Minibinder design against a bS18 alanine N-acetyltransferase

The target is the [ribosomal protein bS18]-alanine N-acetyltransferase from Acidobacteriota.

Target sequence: MLIRAARSEDIPAMQAIEKHAATAAHWTDSDYLKIFESPELQTDWRRIALVIEEDKLQGFLVAQTVGGEWEIENVAIAADARRRGLGTRLVGELLDMARAQGASAVFLEVRESNRAARALYEKWAFVESGRRRQYYREPEEDAVVFKFTFAS

The site combines a loop running from Glu37 to Trp45, a strand surface carrying Val66, Glu69, Glu71, Phe107 and Glu109, and nearby Arg132 and Tyr135. The binder has 66 residues in two helices.

Starting binder: MSFREKLEKLFESFLRILKALLKAFERRRDVRDDEEKRKFQDQLRNLVKAFEERLKEIIEEEKAAQ

Predicted structure:
């Protein structure tokens, strides 16, 4: 089992995994391409994209950081690889990276209606910390904000 | 990349980073916290400076190509 940086060649496998992952954000083709675009601005903004694979790619996580703030943007695990702790390993790797770089917390948003994702993040010790009105489109929906706080 | 494509990518990058900074500011504290407000103002200033510097580069590249 290997966690590594995602590559643009992983996009088809990432899309296939997301299609059947109820807990994932549902991204367009353009969203996937933008994961690997070089930033045009020289700032401290960074994109993080991780995959977990055995013989094949079985999950991915995409996050961003700017100004010391860390945010998970998407997490998806292959339907046939669930209940093996792979999401825990991916999120754990991101949390380790964030802590090593001095973050006090990691955030994410999920659709209010996405009960599966909300339950999953609560299992991973994220706590609901806020709400963003009409954050999502197509359909329009509020986001629930989750926060993981480091105990250090 | 064409001049137009460079500008479009610049504005997309600016808006993406601005949105991330706004979300971070809203998540961390009540807007009345002077230290968090000052941090956000500094981050915004740095983002605008980076945007201006990159825009200047793109314009100079276009001039050099003519």
């Amino acid at each position: 089992m290997l966690i590594r940086a995602a590559r643009s060649e992983d996009i088809p496998a990432m899309q296939a995994i997301e299609k059947h992952a109820a807990t994932a954000a549902h991204w367009t083709d353009s969203d996937y391409l933008k994961i690997f675009e070089s930033p045009e601005l020289q700032t401290d903004w960074r994109r993080i994209a991780l995959v977990i694979e055995e013989d094949k790619l079985q999950g991915f996580l995409v996050a961003q950081t700017v100004g010391g703030e860390w945010e998970i943007e998407n997490v998806a695990i292959a339907a046939d690889a669930r209940r093996r702790g792979l999401g825990t390993r991916l999120v754990g790797e991101l949390l380790d990276m964030a802590r090593a770089q001095g973050a006090s917390a990691v955030f994410l948003e999920v659709r209010e209606s996405n009960r599966a994702a909300r339950a999953l993040y609560e299992k991973w010790a994220f706590v609901e910390s806020g709400r963003r009105r009409q954050y999502y489109r197509e359909p329009e929906e509020d986001a629930v904000v989750f926060k993981f706080t480091f105990a250090s | 990349m064409s001049f137009r494509e460079k500008l479009e990518k610049l504005f997309e990058s600016f808006l993406r980073i601005l949105k991330a900074l706004l979300k971070a500011f809203e998540r961390r504290r009540d807007v009345r916290d002077d230290e968090e407000k000052r941090k956000f103002q500094d981050q915004l200033r740095n983002l605008v400076k980076a945007f201006e510097e990159r825009l200047k580069e793109i314009i100079e590249e276009e001039k050099a190509a003519q």

All structures and binding outcomes here are computational estimates, and none has been measured. Each candidate is built from, and compared with, the best design so far, called the baseline. Mutations are always in the binder.

1. Val31 to Asn is predicted to bind about as well as the baseline. Neither side chain keeps in touch with the target from this binder loop, which probably explains the indifference. The baseline stays.

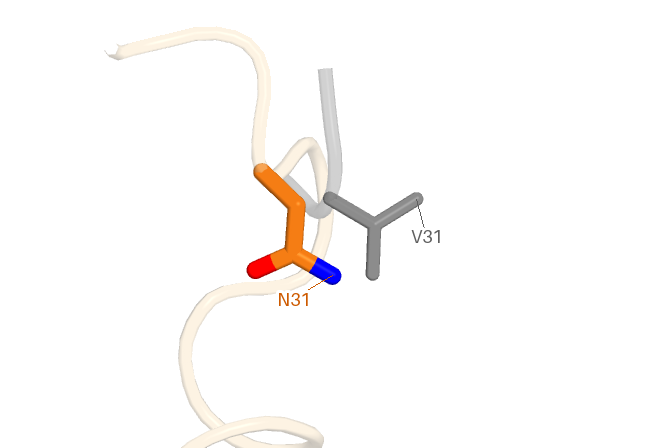
Val31 to Asn, with the old side chain gray and the new one orange; target residues, blue in other close-ups, are too distant to draw. These views use one predicted model apiece and draw its polar contacts as dashes; the text follows the consensus of the predictions, so the two can differ.

2. Leu10 to His, Ala24 to Asn and Arg27 to Tyr together are predicted to bind worse. Tyr27 hydrogen bonds to target Glu109 but gives up arginine's salt bridges to Glu71 and Glu109. Asn24 adds a hydrogen bond to the target's Val66 backbone, while His10 loses touch with Glu40. Removing a positive charge from an acidic patch is a plausible cost. None of these is kept.

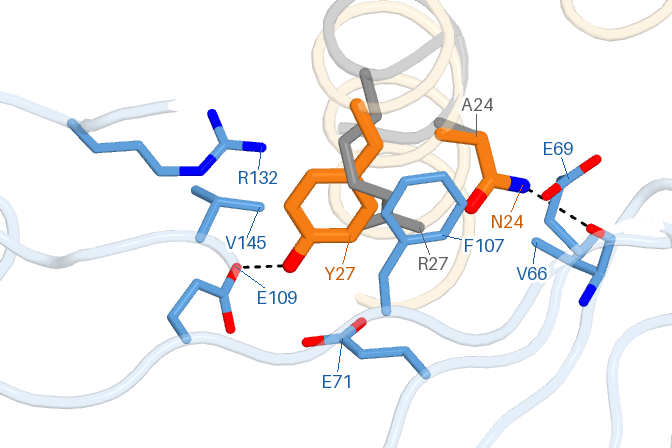
Arg27 to Tyr and Ala24 to Asn near target Val66, Glu69, Glu71, Glu109 and Arg132.

3. With Lys23 to His, Arg28 to Tyr, Leu47 to Gln and Arg54 to Asn, predicted binding is far worse. The candidate cannot be placed reliably on the target. It drops salt bridges from Lys23 to target Glu71 and Glu109, from Arg28 to Glu69 and from Arg54 to Glu40, so the blame cannot be narrowed down.

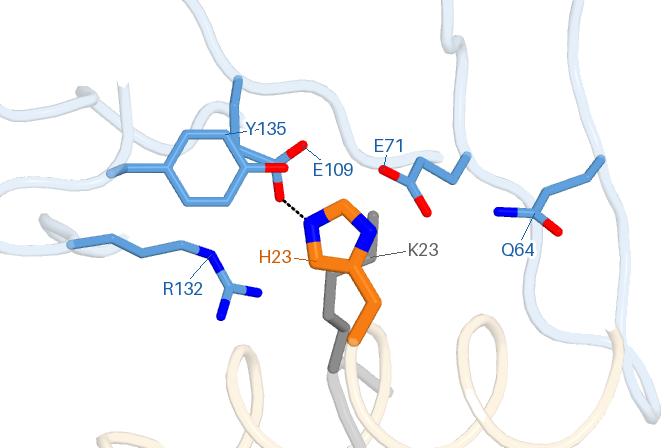
Lys23 to His near target Glu71, Glu109, Arg132 and Tyr135.

4. Met1 to Tyr, Arg28 to Ile, Gln43 to Glu and Phe51 to Tyr leave predicted binding about the same. Ile28 loses the salt bridge to target Glu69, suggesting that this pairing is dispensable. Glu43 rests against target Gly67, near the like-charged Asp44, and the tyrosines add little contact. The baseline stands.

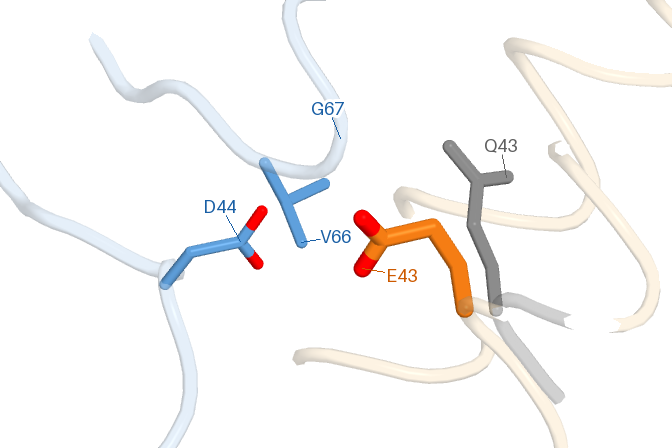
Gln43 to Glu near target Asp44, Val66 and Gly67.

5. A candidate with Leu21 to Phe, Glu26 to Asp and Ile58 to His is predicted to match the baseline, and is not adopted. The first two mutations preserve existing roles: Phe21 still covers target Val66, and Asp26 still pairs with Arg132. His58 gains a hydrogen bond to target Glu40 without a net benefit.

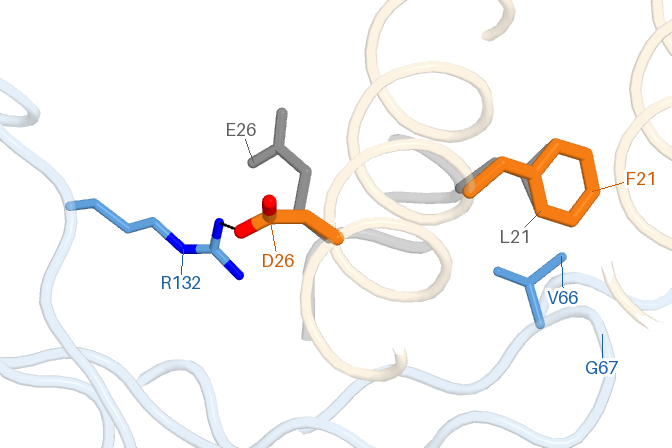
Leu21 to Phe and Glu26 to Asp near target Val66, Gly67 and Arg132.

6. Phe51 to Leu makes no real difference to predicted binding. Both hydrophobic side chains only graze target Leu41 from the second helix, so the ring appears unnecessary in this setting. Phe51 remains.

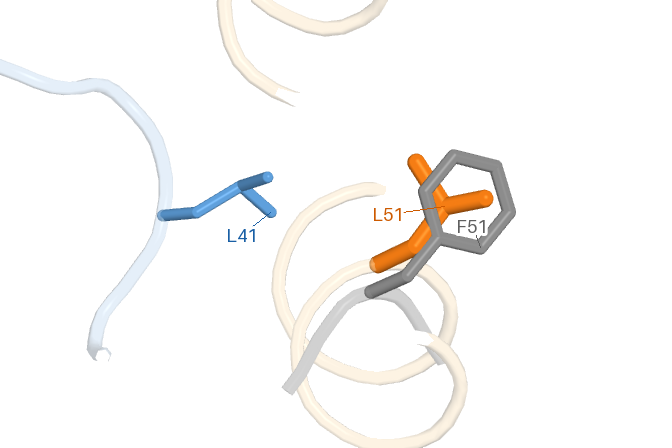
Phe51 to Leu beside target Leu41.

7. Lys19 to His, Ala20 to Asn, Leu21 to Pro and Leu47 to Glu are predicted to bind far worse, with no dependable binding arrangement. Proline replaces the leucine against target Val66 and may disrupt the first helix. Glu47 also puts charge where leucine brushed target Leu41 and Thr43.

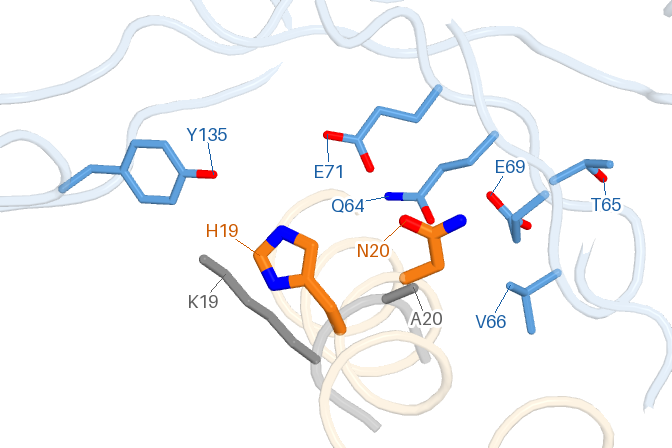
Ala20 to Asn and Lys19 to His near target Gln64, Val66, Glu69 and Tyr135.

8. Combining Ile17 to Asn, Leu21 to Ile, Lys23 to Arg and Glu26 to Asp gives a candidate predicted to bind worse. Asn17 hydrogen bonds to target Thr43 but leaves Leu41, and Ile21 draws back from Val66. Arg23 keeps the salt bridge to target Glu71 yet loses Glu109 and Tyr135, so positive charge alone does not reproduce lysine's fit. Asp26, tolerated earlier, is the least likely cause.

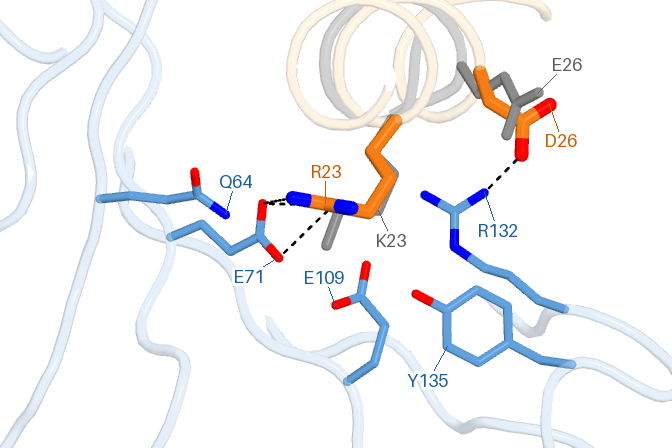
Lys23 to Arg and Glu26 to Asp near target Glu71, Glu109, Arg132 and Tyr135.

9. Lys6 to Phe, Ile17 to Phe, Lys19 to Glu and Leu47 to Gln make predicted binding far worse, and the complex is too uncertain to read. Ile17 normally nestles among target Leu41, Thr43 and Trp45, where a ring may be too bulky. Losing hydrophobic Leu47 is another possible cause.

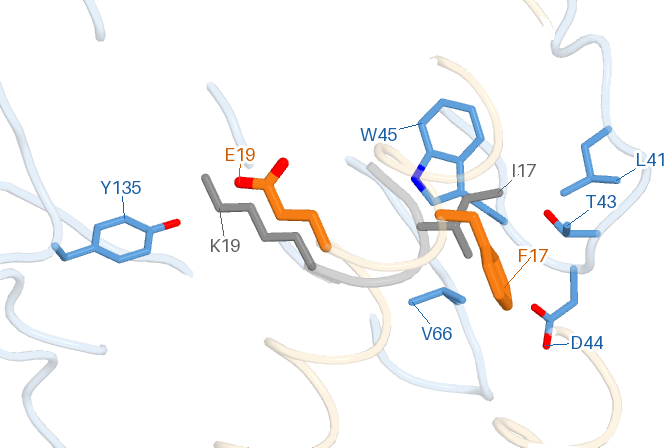
Ile17 to Phe and Lys19 to Glu near target Leu41, Thr43, Trp45 and Tyr135.

10. Leu10 to Glu, Ile17 to Thr, Lys19 to Arg and Ala50 to Glu are also predicted to bind far worse. No trustworthy complex emerges. All but Arg19 put polar or charged groups around target Leu41, and Glu10 may also be repelled by neighbouring target Glu40.

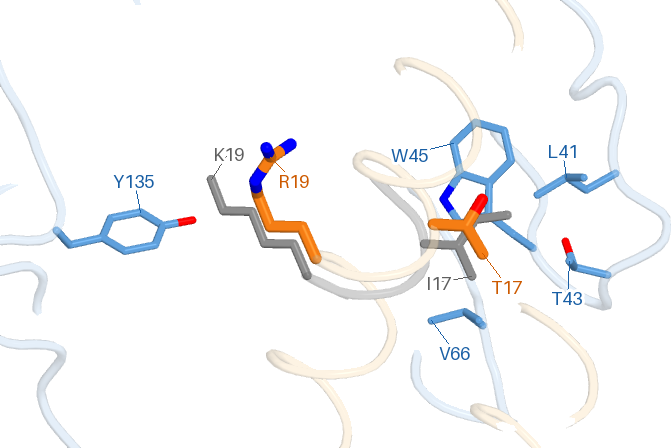
Ile17 to Thr and Lys19 to Arg near target Leu41, Thr43, Trp45 and Tyr135.

11. For Leu10 to Glu, Leu21 to Phe, Leu47 to Asp and Phe51 to Tyr, the prediction is far worse binding, with placement again uncertain. Phe21 and Tyr51 were each tolerated in earlier candidates. Suspicion therefore falls on the acids replacing leucines near target Leu41.

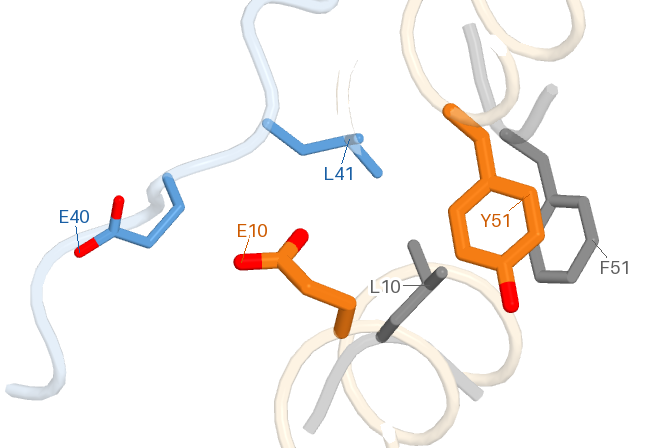
Leu10 to Glu and Phe51 to Tyr near target Glu40 and Leu41.

12. Lys6 to Gln, Lys23 to His and Glu26 to Ala are predicted to bind worse. Shorter and mostly neutral, His23 loses the salt bridges to target Glu71 and Glu109 and only skims Arg132 and Tyr135. Ala26 cannot pair with Arg132. These losses probably matter more than Lys6's faint contact with target Glu40.

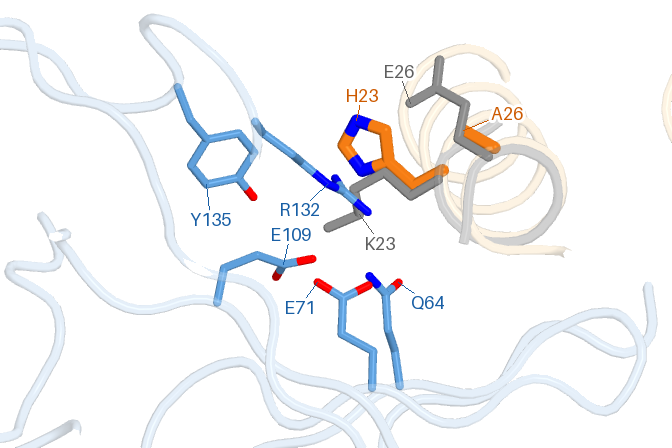
Lys23 to His and Glu26 to Ala near target Glu71, Glu109, Arg132 and Tyr135.

13. Gln43 to Glu alone leaves predicted binding essentially unchanged. Glutamate sits closer against target Gly67 but forms no salt bridge, so its charge seems to earn nothing. The starting design is still the baseline.

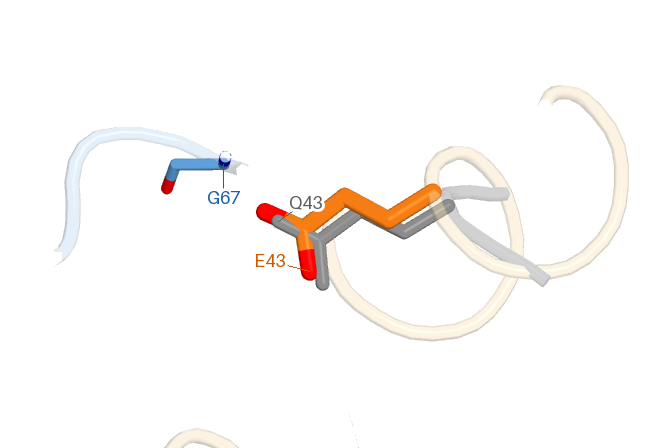
Gln43 to Glu beside target Gly67.

14. Met1 to Arg, Lys6 to Asn, Lys9 to His and Ser13 to Gln are predicted to bind better. Arg1 forms a salt bridge to target Glu40, and His9 trades a hydrogen bond to the Ser38 backbone for one to Glu37. Gln13 keeps serine's bond to the target's Glu40 backbone and also lies against Pro39, while Asn6 makes no lasting contact. Binder Glu12 and Arg16 gain salt bridges to target Lys34 and Glu73. Credit cannot be divided, and all four mutations enter the new baseline.

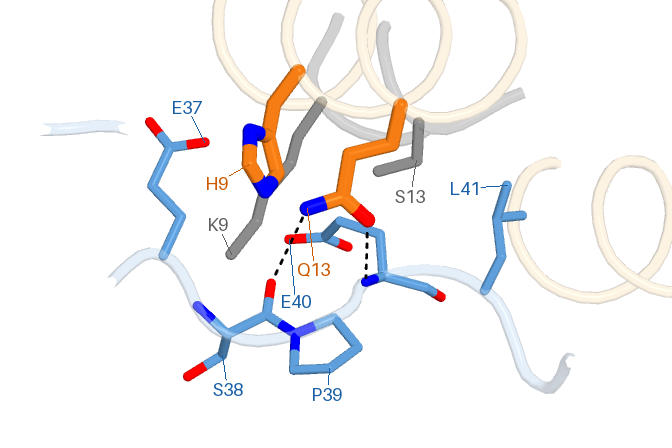
Ser13 to Gln and Lys9 to His along target Glu37 through Leu41.

15. With Glu26 to Asn, Ala50 to Gln and Phe51 to Val, the candidate is predicted to bind worse. Gln50 and Val51 both contact target Leu41, but neutral Asn26 loses the salt bridge to Arg132, and binder Arg16 loses Glu73. Since Asp26 was tolerated, charge may matter more than length at position 26. The baseline holds.

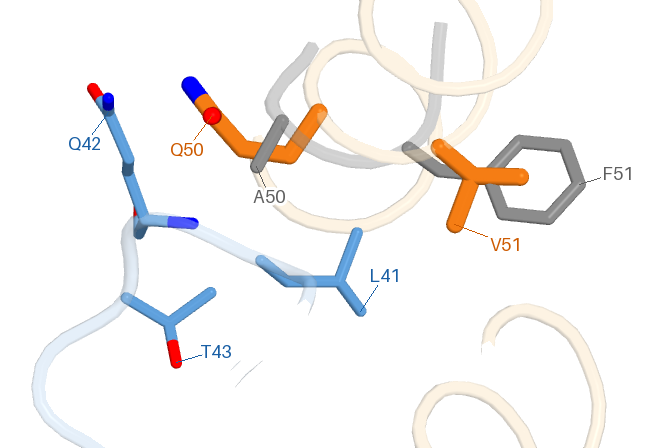
Ala50 to Gln and Phe51 to Val near target Leu41, Gln42 and Thr43.

16. Leu10 to Ala is predicted to bind better. Alanine makes less contact with target Leu41, as do binder Ile17 and Ala50, but Phe51 and Arg54 now settle against it. A small nonpolar residue may let the target loop seat differently between the helices, which would also fit the poorer candidates carrying His10 or Glu10. Ala10 joins the baseline.

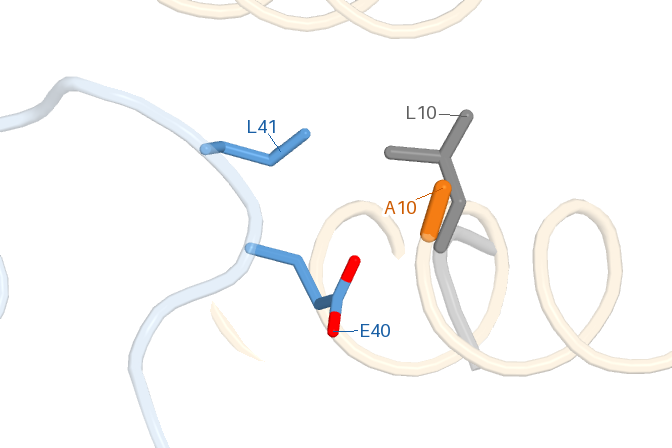
Leu10 to Ala beside target Glu40 and Leu41.

17. Glu12 to Arg, Phe14 to Tyr, Lys19 to Phe and Ala20 to Gly are predicted to bind worse, and are dropped. Arg12 gains a salt bridge to target Glu37 but faces Lys34, glutamate's former partner, with like charge. Phe19 loses contact with target Tyr135, Tyr14 still only grazes Leu41, and binder Phe51 slips off Leu41. Glycine may also loosen the helix.

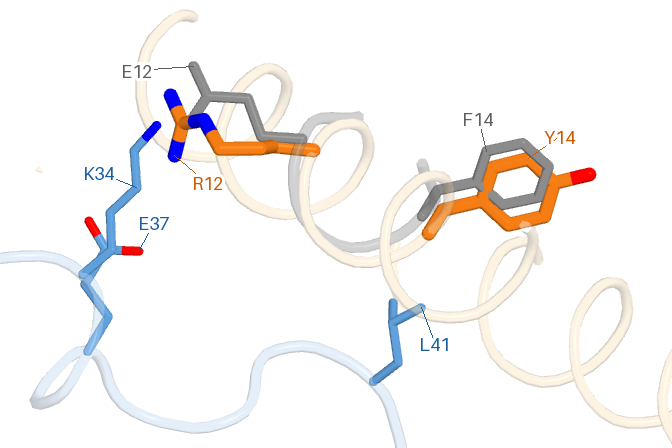
Glu12 to Arg and Phe14 to Tyr near target Lys34, Glu37 and Leu41.

18. His9 to Lys, Gln13 to Asn and Arg16 to Gln together are predicted to bind better. The restored Lys9 forms a salt bridge to target Glu37. Asn13 keeps the hydrogen bonds that Gln13 now makes to the target's Glu40 and Leu41 backbone. Gln16 stays against target Trp45, giving up the Glu73 salt bridge but removing a like charge near Arg47. Binder Phe14 and Ile17 close onto Leu41, suggesting a snugger fit. The set becomes the baseline.

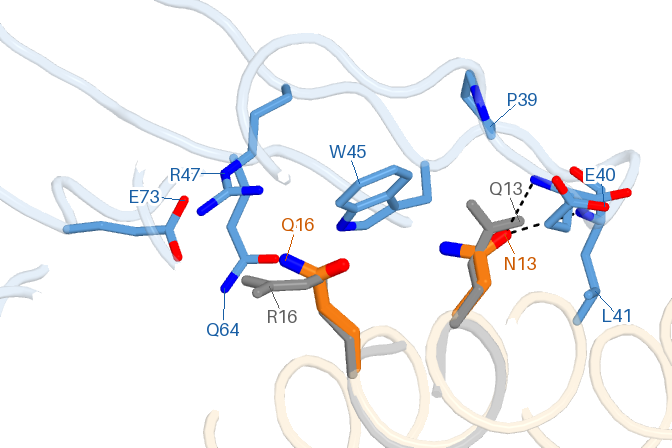
Gln13 to Asn and Arg16 to Gln near target Glu40, Leu41, Trp45, Arg47 and Glu73.

19. Glu26 to Asp, Arg28 to His and Lys56 to Glu yield about the same predicted binding. Asp26 keeps the salt bridge to target Arg132, His28 replaces the one to Glu69 with a hydrogen bond, and position 56 stays clear of the target. The baseline is retained.

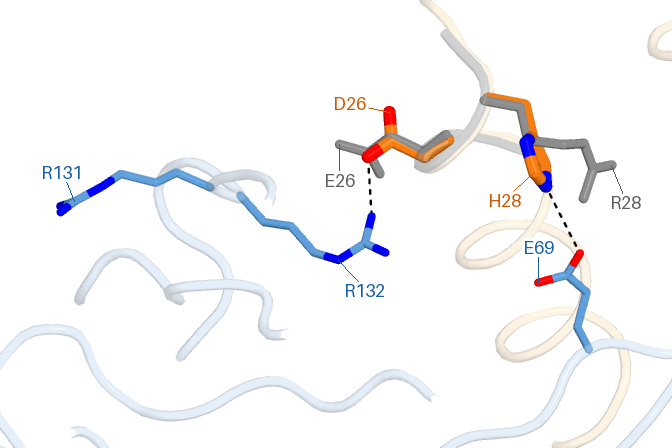
Glu26 to Asp and Arg28 to His near target Glu69, Arg131 and Arg132.

Candidate 18 is the best overall, with a confidently modelled interface and far better predicted binding than the start. It carries Met1 to Arg, Lys6 to Asn, Leu10 to Ala, Ser13 to Asn and Arg16 to Gln.

Final binder: RSFRENLEKAFENFLQILKALLKAFERRRDVRDDEEKRKFQDQLRNLVKAFEERLKEIIEEEKAAQ

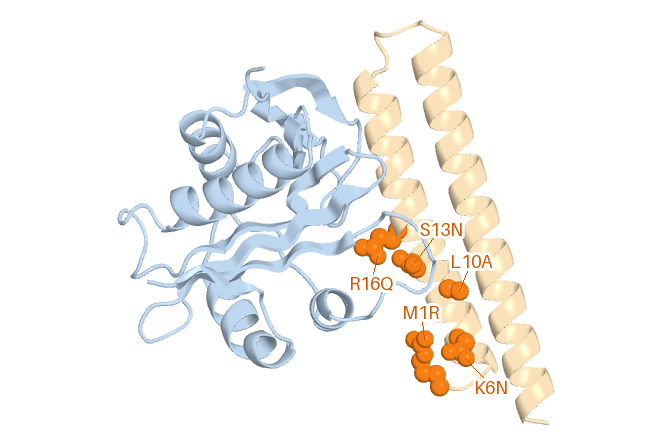
The final complex, with the target pale blue, the binder pale orange and side chains that differ from the start as orange spheres.

Around the target's loop, the predictions favor a small nonpolar residue at binder position 10, the only improvement traced to a single mutation. Phe14, Ile17 and Phe51 give target Leu41 a hydrophobic surround, while an amide at 13 bonds to the loop backbone and neutral Gln16 lies against Trp45. Positive side chains at 1, 9 and 54 meet target Glu37 and Glu40.

At the other end of the site, the predictions favor Lys23 and Arg27 against the target's Glu69, Glu71 and Glu109 cluster, either acid at 26 for Arg132, and leucine or phenylalanine at 21 for Val66. Binder positions 28, 31, 43 and 56 appear more forgiving.

The predictions disfavor acids at 10, polar or charged replacements for Leu47, proline or glycine within the first helix, and replacing Ile17, Lys19 or Lys23. These warnings all come from combined mutations, so each individual penalty remains an inference.